# Side-chain swaps in a minibinder against an Activator of Hsp90 ATPase homologue

The starting design was a 63-residue minibinder that rested on a largely helical face of its target, an Activator of Hsp90 ATPase homologue 1/2-like C-terminal domain-containing protein from Alphaproteobacteria.

Target sequence: MDKAADTNYSVNESMWFATDLETAFSGWTQPDAITSWFGPPGYKAEVLELDLTPNGRWRFRMVPQAGAPSHHTGQYVEISRPDKLVFTWESEEDKHLTNGRDTLVTVTFTEETGGVRITILHECLPSVEAANALTYGWGRGITCFDDWLRRREE

Starting design: SKREVLLNSLKAFANWLYEKLGDEEILEYIEEAEKASDEELEEVLDEFHEKYKNKGGITPFPN

A model of the two together, with the target as the first chain:
Amino acid sequence: MDKAADTNYSVNESMWFATDLETAFSGWTQPDAITSWFGPPGYKAEVLELDLTPNGRWRFRMVPQAGAPSHHTGQYVEISRPDKLVFTWESEEDKHLTNGRDTLVTVTFTEETGGVRITILHECLPSVEAANALTYGWGRGITCFDDWLRRREE
Amino acid sequence: SKREVLLNSLKAFANWLYEKLGDEEILEYIEEAEKASDEELEEVLDEFHEKYKNKGGITPFPN
């Protein structure tokens, strides 16, 4: 049995934020914003590449307090400001998370009473292990985004 | 809500990791998280992350 043919797992995370569409979208596309929020607590994000165009490449480095940095990379597939961002995703160190596939992340920004709902759909993952791990990673990530939005209001 | 997102994220990863490792302490993290206040919840998740970040052959967090 070919495991790849039967292994198309996904992550679906959604959260509401007290912000507007342009602020939310900019938080996912502006280098200064990304470096301020991206990654779990205790990590520092660095934007190494960010070509915000269709087929443009992106590459972020995550630097922990202790241990080796890691690198996330991909290409933009669709950029529909201010409501949708689609890109491929790979970890350069943890290749088992994608097993050579182009996994696909769709981020949508939808107005909801008083704010914006951000939905992350990460598809084409090769295993339940990858899906569970990225469920955790995205969940921690979008709560850091919320923290960044609150800091901006102070 | 932020709490719901964090709990869902922890449960998905913890249940998978428990199935792989069989460490009963993993289930205790789920129980602790379910009882934690909003402030305590992130501490529980941080302890879980530090303990298991390189176990199970998958490292979904930056190292």
């Amino acid at each position: 049995m070919d495991k790849a043919a039967d292994t198309n797992y996904s992550v679906n995370e959604s959260m509401w934020f007290a912000t507007d569409l342009e602020t939310a979208f900019s938080g996912w596309t502006q280098p200064d914003a990304i470096t301020s929020w991206f990654g779990p607590p205790g990590y520092k994000a660095e934007v190494l590449e960010l070509d915000l165009t269709p087929n443009g490449r992106w590459r972020f480095r995550m630097v922990p307090q202790a241990g080796a940095p890691s690198h996330h990379t991909g290409q933009y597939v669709e950029i529909s400001r201010p409501d949708k961002l689609v890109f491929t995703w790979e970890s350069e160190e943890d290749k088992h998370l994608t097993n050579g596939r182009d996994t696909l992340v769709t981020v949508t920004f939808t107005e909801e009473t008083g704010g914006v709902r951000i939905t992350i759909l990460h598809e084409c993952l090769p295993s339940v292990e990858a899906a569970n791990a990225l469920t955790y990673g995205w969940g921690r990530g979008i709560t850091c985004f919320d923290d960044w939005l609150r800091r901006r209001e102070e | 809500s932020k709490r719901e997102v964090l709990l869902n994220s922890l449960k998905a990863f913890a249940n998978w990791l428990y199935e792989k490792l069989g460490d009963e302490e993993i289930l205790e993290y789920i129980e602790e998280a379910e009882k934690a206040s909003d402030e305590e919840l992130e501490e529980v998740l941080d302890e879980f992350h530090e303990k298991y970040k390189n176990k199970g052959g998958i490292t979904p967090f930056p190292n």

All structures were computed, and every binding outcome was inferred from them rather than measured.

The binder's first helix supplied most contacts, running from K2, beside target M15 and D147, to W16, against target E129 and N132. From the third helix, D46 formed a salt bridge with target R140, while the C-terminal loop lay against target H96, E129, A133 and Y136. Each variant was made from, and compared with, the best design so far, termed the template. Swap positions always refer to the binder.

## F to W at position 61

Loop residue F61, which lay against target Y136, was swapped for W. Carrying this swap, the binder formed a predicted interaction that roughly matched that of the template, which was retained. W61 touched target F38, G39, P40 and G137 instead, apparently trading one patch for another of similar value.

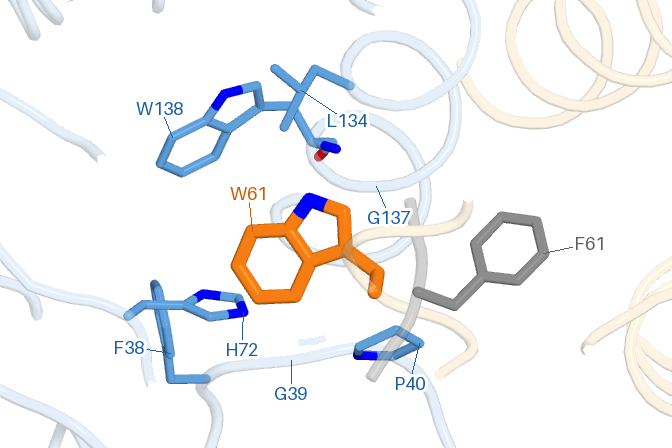
F to W at position 61, with the old side chain in gray, the new one in orange and target residues, including F38, P40 and G137, in blue. In every panel, a dashed line is a polar contact in that particular model; the text counts only contacts that most of the models share.

## K to R at position 2

Binder K2 touched target M15 and T143 and paired with D147, close to the like charge of R150. The swap to R was expected to raise affinity and was carried forward. R2 kept these neighbours, adding a salt bridge to target D146 and a hydrogen bond to the T143 backbone. Its broad guanidinium group probably spanned the adjacent carboxylates better than a lysine amine could.

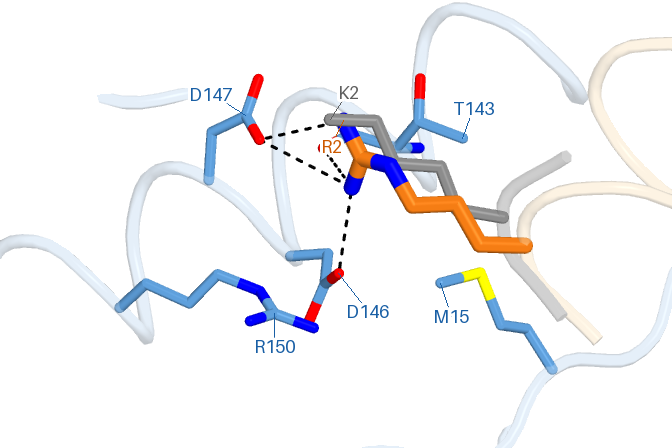
K to R at position 2, with target M15, T143, D146, D147 and R150.

## V to S at position 5, F to Y at 13 and D to N at 46

In the template, V5 contacted target M15, G139 and I142, F13 contacted target A133 and Y136, and D46 paired with target R140. Predicted binding by the variant with S5, Y13 and N46 trailed far behind that of the template. No reliable placement emerged. Loss of nonpolar packing at position 5 may have contributed, but that swap was not isolated.

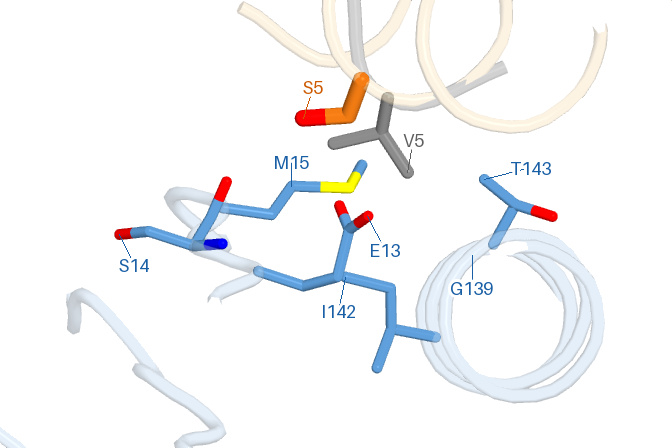
V to S at position 5, with the variant laid onto the earlier pose beside target M15, G139 and I142.

## S to Y at position 9

S9, in the first helix, hydrogen-bonded to the backbone of target T135 and touched Y136. With Y in its place, the binder formed a weaker modelled interaction than the template did. The ring contacted target T135, Y136, G139 and R140, while binder L45 and D46 lost hold of R140, suggesting that its bulk crowded out the third helix.

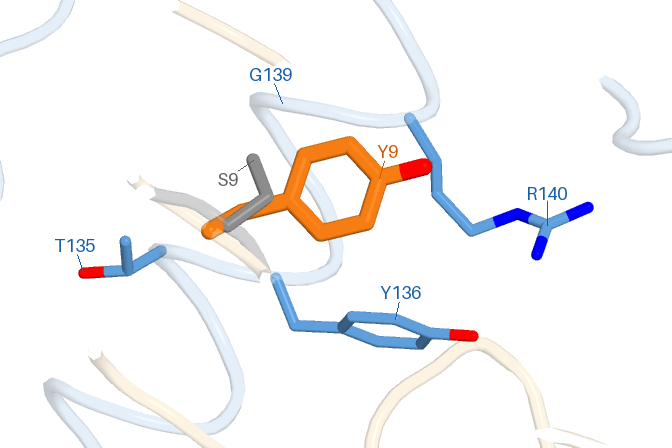
S to Y at position 9, with target T135, Y136, G139 and R140.

## D to L at position 46 and F to V at 61

Binder D46 paired with target R140, and binder F61 met target Y136. Swapping them for L and V was expected to lower affinity. The binder adopted another pose, in which L46 had no lasting partner and V61 touched target A133. Losing either the polar group or the aromatic ring could have been responsible.

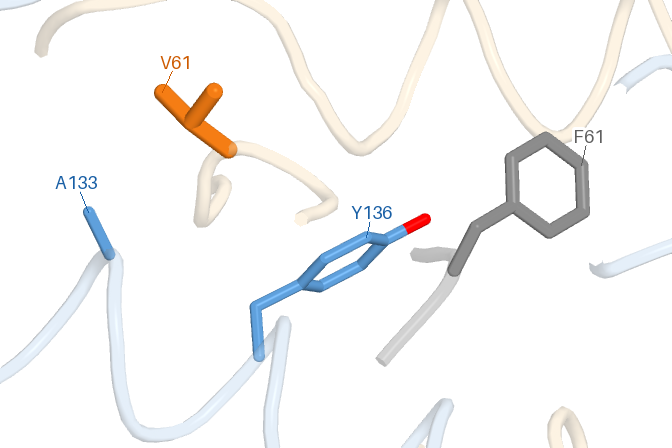
F to V at position 61, with the old binder laid onto the new pose beside target A133 and Y136.

## R to I at position 2, I to V at 58 and F to L at 61

These swaps replaced R2, which bridged target D146 and D147, and loop residues I58 and F61, which touched target H96 and Y136 respectively. Computed binding fell far below that of the template. The variant could not be placed with confidence; the missing positive charge was a plausible cause, although this variant could not separate it from the loop changes.

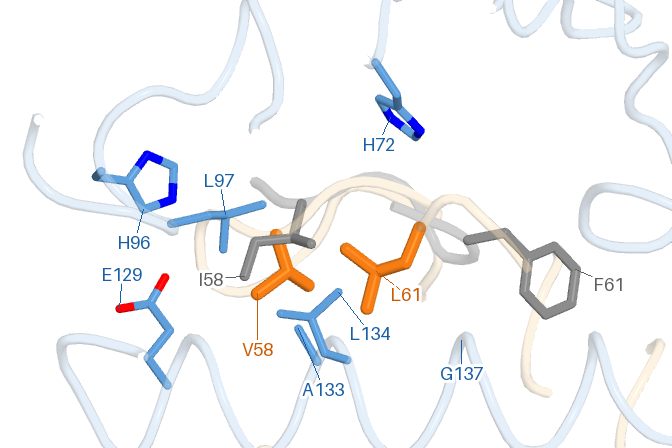
F to L at position 61 and I to V at position 58, with target H72, H96, A133 and G137.

## R to N at position 2

R2, which lay along target M15 and T143 and reached D146 and D147, was swapped for N. The binder then formed a far weaker predicted interaction than the template, with no dependable pose. Short and neutral, asparagine presumably supplied neither the reach nor the charge that this acidic site favored.

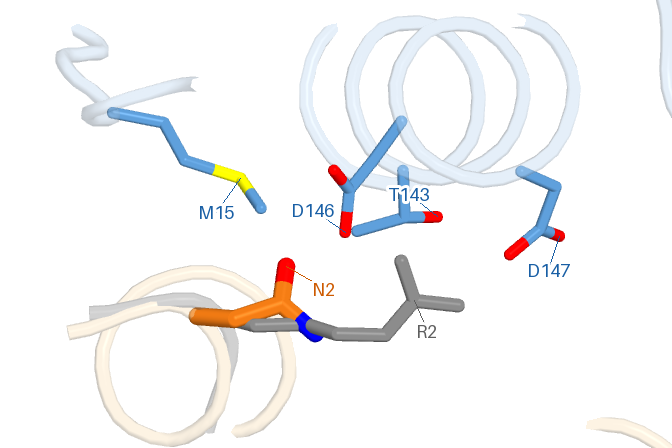
R to N at position 2, with the variant laid onto the earlier pose beside target M15, T143, D146 and D147.

## S to D at position 9 and P to L at 62

Binder S9 engaged target T135 and Y136, whereas loop residue P62 only grazed target H72 and G137. Introducing D and L was expected to reduce affinity. The binder settled differently, with D9 against target P41 and L62 lacking a stable contact. A carboxylate may have been costly to bury, or the loop may have needed proline's rigidity.

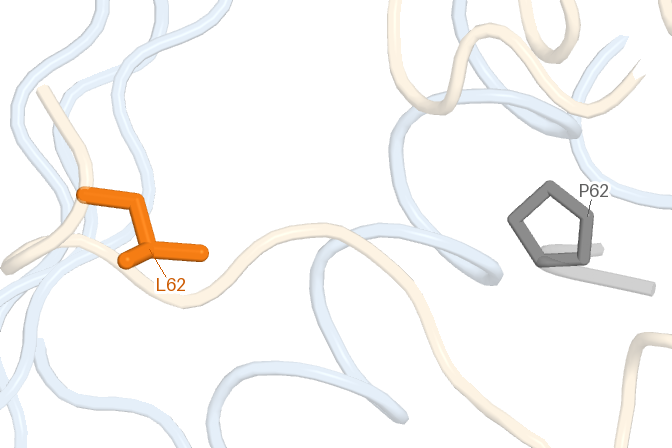
P to L at position 62, with the old binder laid onto the new pose and no target residue near enough to draw.

## R to I at position 2

R2, the partner of target D146 and D147, was swapped for I, this time alone. Modelled binding trailed that of the template by a wide margin, and no trustworthy pose was found. This swap thus sufficed for a large predicted loss without the loop changes, probably because a nonpolar side chain could not replace the salt bridges.

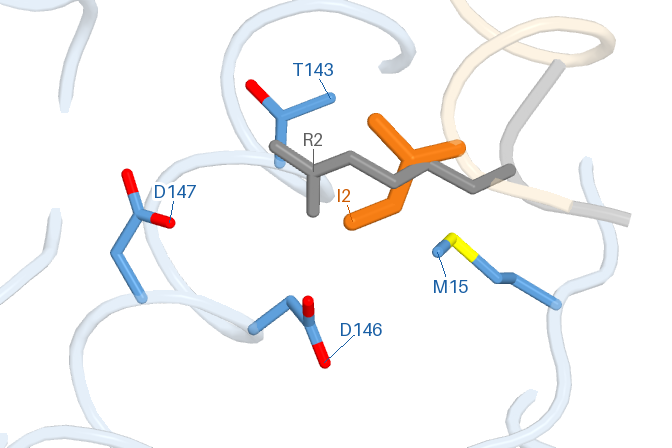
R to I at position 2, with target M15, T143, D146 and D147.

## N to R at position 8, H to T at 49 and I to L at 58

In the template, N8 brushed target T135, H49 hydrogen-bonded to target Y136, and I58 touched target H96. Carrying all three swaps, the binder formed a stronger predicted interaction and became the template.

R8 made a salt bridge with target E13, T49 preserved the bond to target Y136, and L58 met target A133. Binder S9 also gained a hydrogen bond to target E13, and binder L10 and L45 gained contacts with target Y136. The new charge pair plausibly helped, but no single swap could be credited.

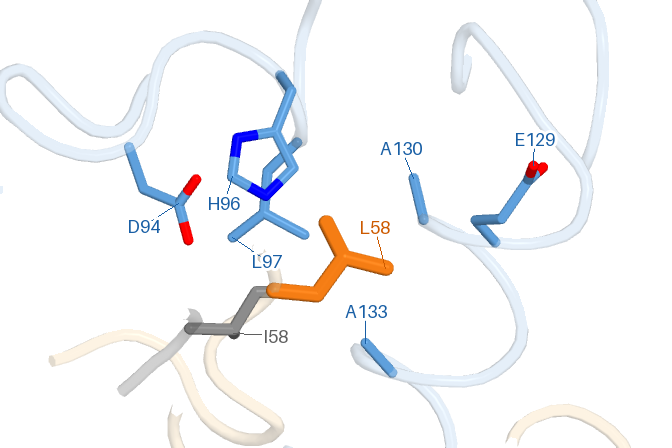
I to L at position 58, with target H96, L97, E129 and A133.

## F to W at position 61 in the updated template

F61 now lay against target P40, G137 and G141. Swapping it for W was expected to leave affinity essentially intact, and the template kept F. W61 contacted target F38, P40, H72 and G141, again suggesting room for a larger ring but little reward for it.

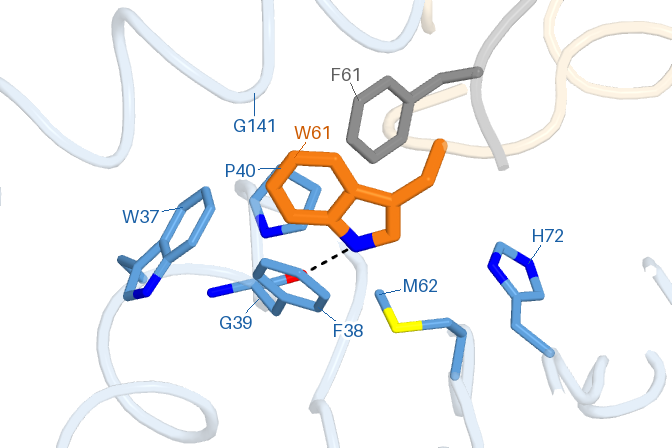
F to W at position 61, with target F38, P40, H72 and G141.

## R to E at position 2

Swapping R2 for E reversed the charge facing target D146 and D147. Predicted binding was far poorer than that of the template. E2 still touched target T143, but the pose shifted and binder V5 lost target I142. Repulsion between the neighbouring carboxylates probably compounded the loss of the salt bridges.

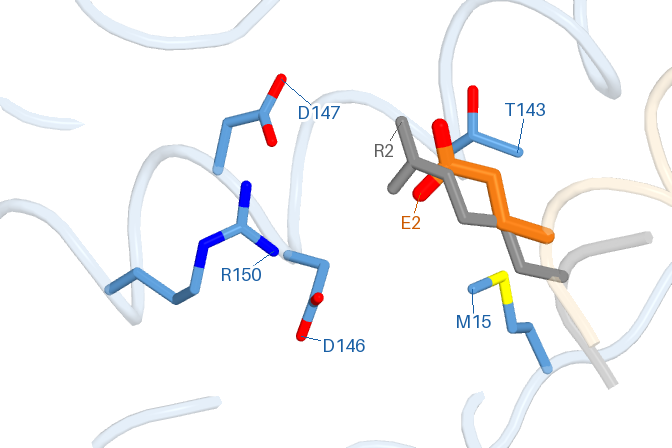
R to E at position 2, with target M15, T143, D146, D147 and R150.

## R to Q at position 2, S to Q at 9 and G to Q at 57

Binder R2 held target D146 and D147, binder S9 hydrogen-bonded to target E13 and T135, and the backbone of binder G57 bonded to target H96. With Q at each position, the computed interaction was far weaker than the template's. In a different pose, Q2 had no persistent contact, Q9 met target P41 and D147, and the Q57 backbone bonded to target N132. Losing R2 was a likely contributor, given the single swaps there.

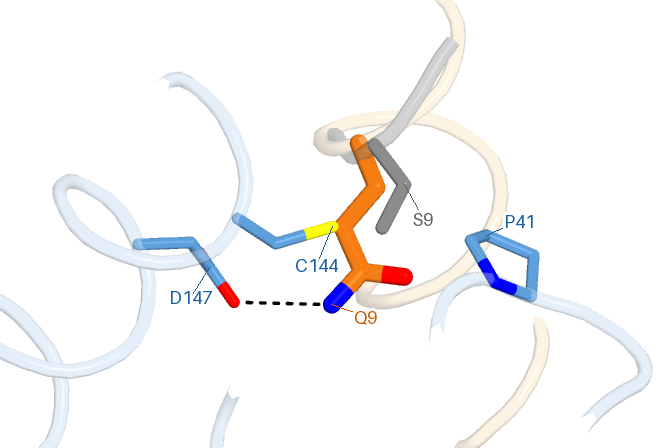
S to Q at position 9, with the old binder laid onto the new pose beside target P41, C144 and D147.

## T to V at position 49

T49, in the third helix, hydrogen-bonded to target Y136. The similarly shaped V was expected to leave affinity about unchanged and was not adopted. V49 rested against the same tyrosine while contacts along the first helix rearranged, so the hydroxyl appeared dispensable.

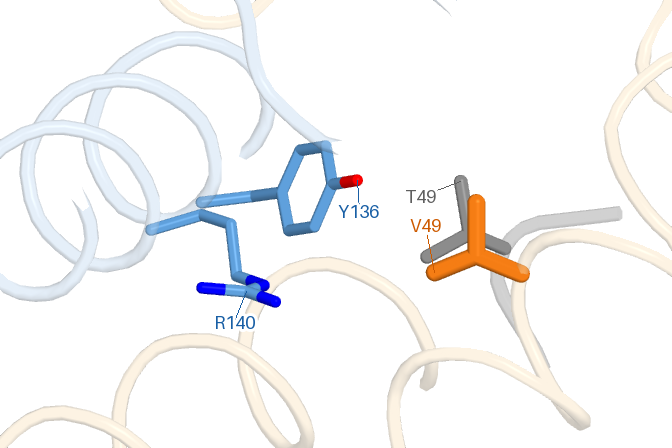
T to V at position 49, with target Y136 and R140.

## D to N at position 46

D46, the salt-bridge partner of target R140, was swapped for N. Modelled binding resembled that of the template, which stayed in place. N46 hydrogen-bonded to the same arginine, suggesting that a neutral polar partner sufficed and that this swap alone did not explain the earlier loss with S5 and Y13.

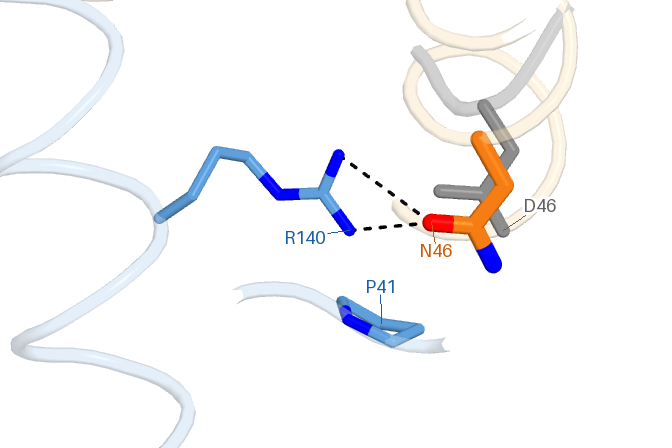
D to N at position 46, with target P41 and R140.

## R to K at position 2, R to N at 8 and L to F at 10

In the template, R2 paired with target D146 and D147, R8 paired with target E13, and L10 touched target Y136. Carrying K2, N8 and F10, the binder formed a weaker predicted interaction. Its pose changed, leaving K2 and F10 without consistent partners and N8 just within reach of target D147. Removing both arginines may have loosened the first helix's anchorage.

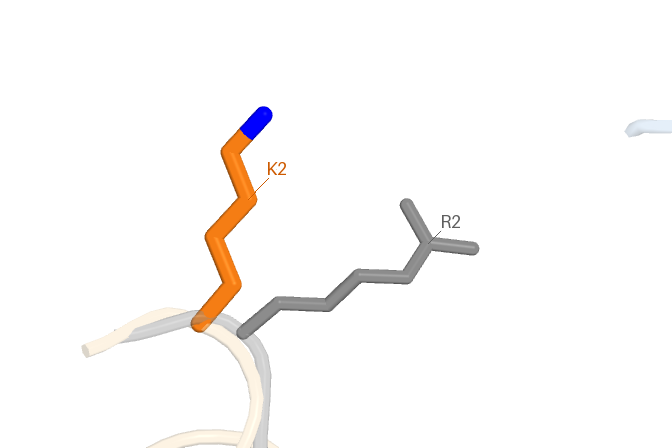
R to K at position 2, with the old binder laid onto the new pose and no target residue near enough to draw.

## L to F at position 10

L10, beside target Y136, was next swapped for F alone. This was expected to raise affinity, and F10 entered the template. It retained the tyrosine contact, while binder L6 gained target R140 and binder S9 exchanged its hydrogen bonds for packing against target T135. Contact between aromatic rings may have improved the fit, and the preceding loss now pointed toward the arginine swaps.

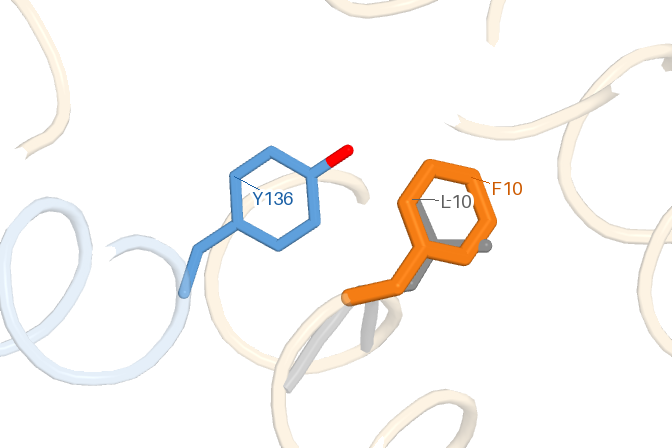
L to F at position 10, with target Y136.

## A to V at position 12 and N to I at 63

A12, in the first helix, only skimmed target N132 and T135, and the binder's terminal N63 touched target P40 and R140. Predicted binding by the variant with V12 and I63 surpassed that of the template, and both swaps were kept. V12 sat more fully against target N132 and T135, while I63 reached target F38. Added nonpolar contact at either site could have explained the gain.

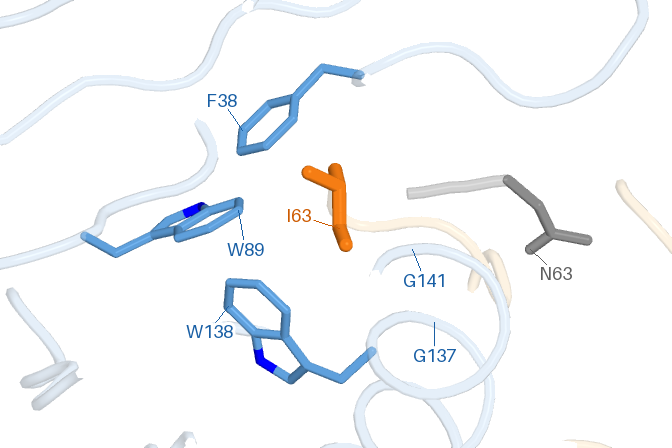
N to I at position 63, with the old binder laid onto the new pose beside target F38, W89 and W138.

## L to Y at position 58

Loop residue L58 lay among target H96, L97, E129 and A133. With Y there, the binder formed a computed interaction about equal to the template's, and L was retained. Y58 kept these contacts except target L97, so its larger ring seemed to add little.

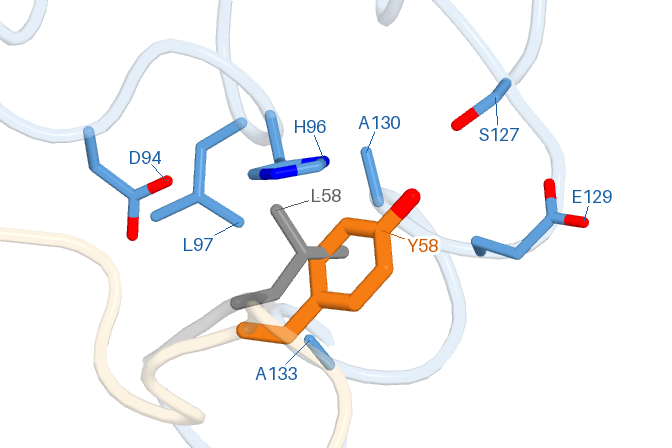
L to Y at position 58, with target H96, L97, E129 and A133.

## The final design and the target's preferences

The best design carried R2, R8, F10, V12, T49, L58 and I63. It was predicted to bind far better than the starting design, through a confidently modelled interface.

Final design: SRREVLLRSFKVFANWLYEKLGDEEILEYIEEAEKASDEELEEVLDEFTEKYKNKGGLTPFPI

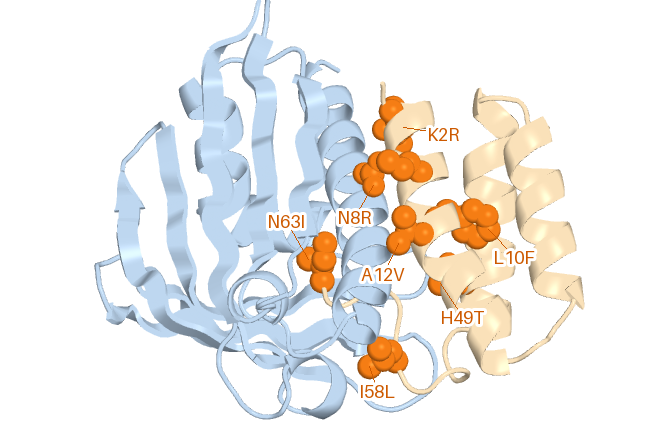
The whole final complex, with the target in pale blue, the binder in pale orange and side chains that differ from the start as orange spheres.

Most clearly, the predictions favored a long, positive side chain at binder position 2, facing target D146 and D147. Arginine outperformed lysine, whereas N, I and E each brought a large predicted loss. Further along the first helix, they favored F10 against target Y136 and a small residue at position 9. Nonpolar V5, L6, F13 and W16 completed that face, although their individual importance was not established.

R8 opposite target E13, V12 against target N132 and T135, and nonpolar L58 and I63 in the loop were favored only as parts of combined swaps. Other sites allowed a choice: D or N at position 46, T or V at 49, L or Y at 58, and F or W at 61. The predictions argued against removing the charge at position 2 or crowding position 9 and, less certainly, against making position 5 polar or giving up the polar group at 46 together with the ring at 61.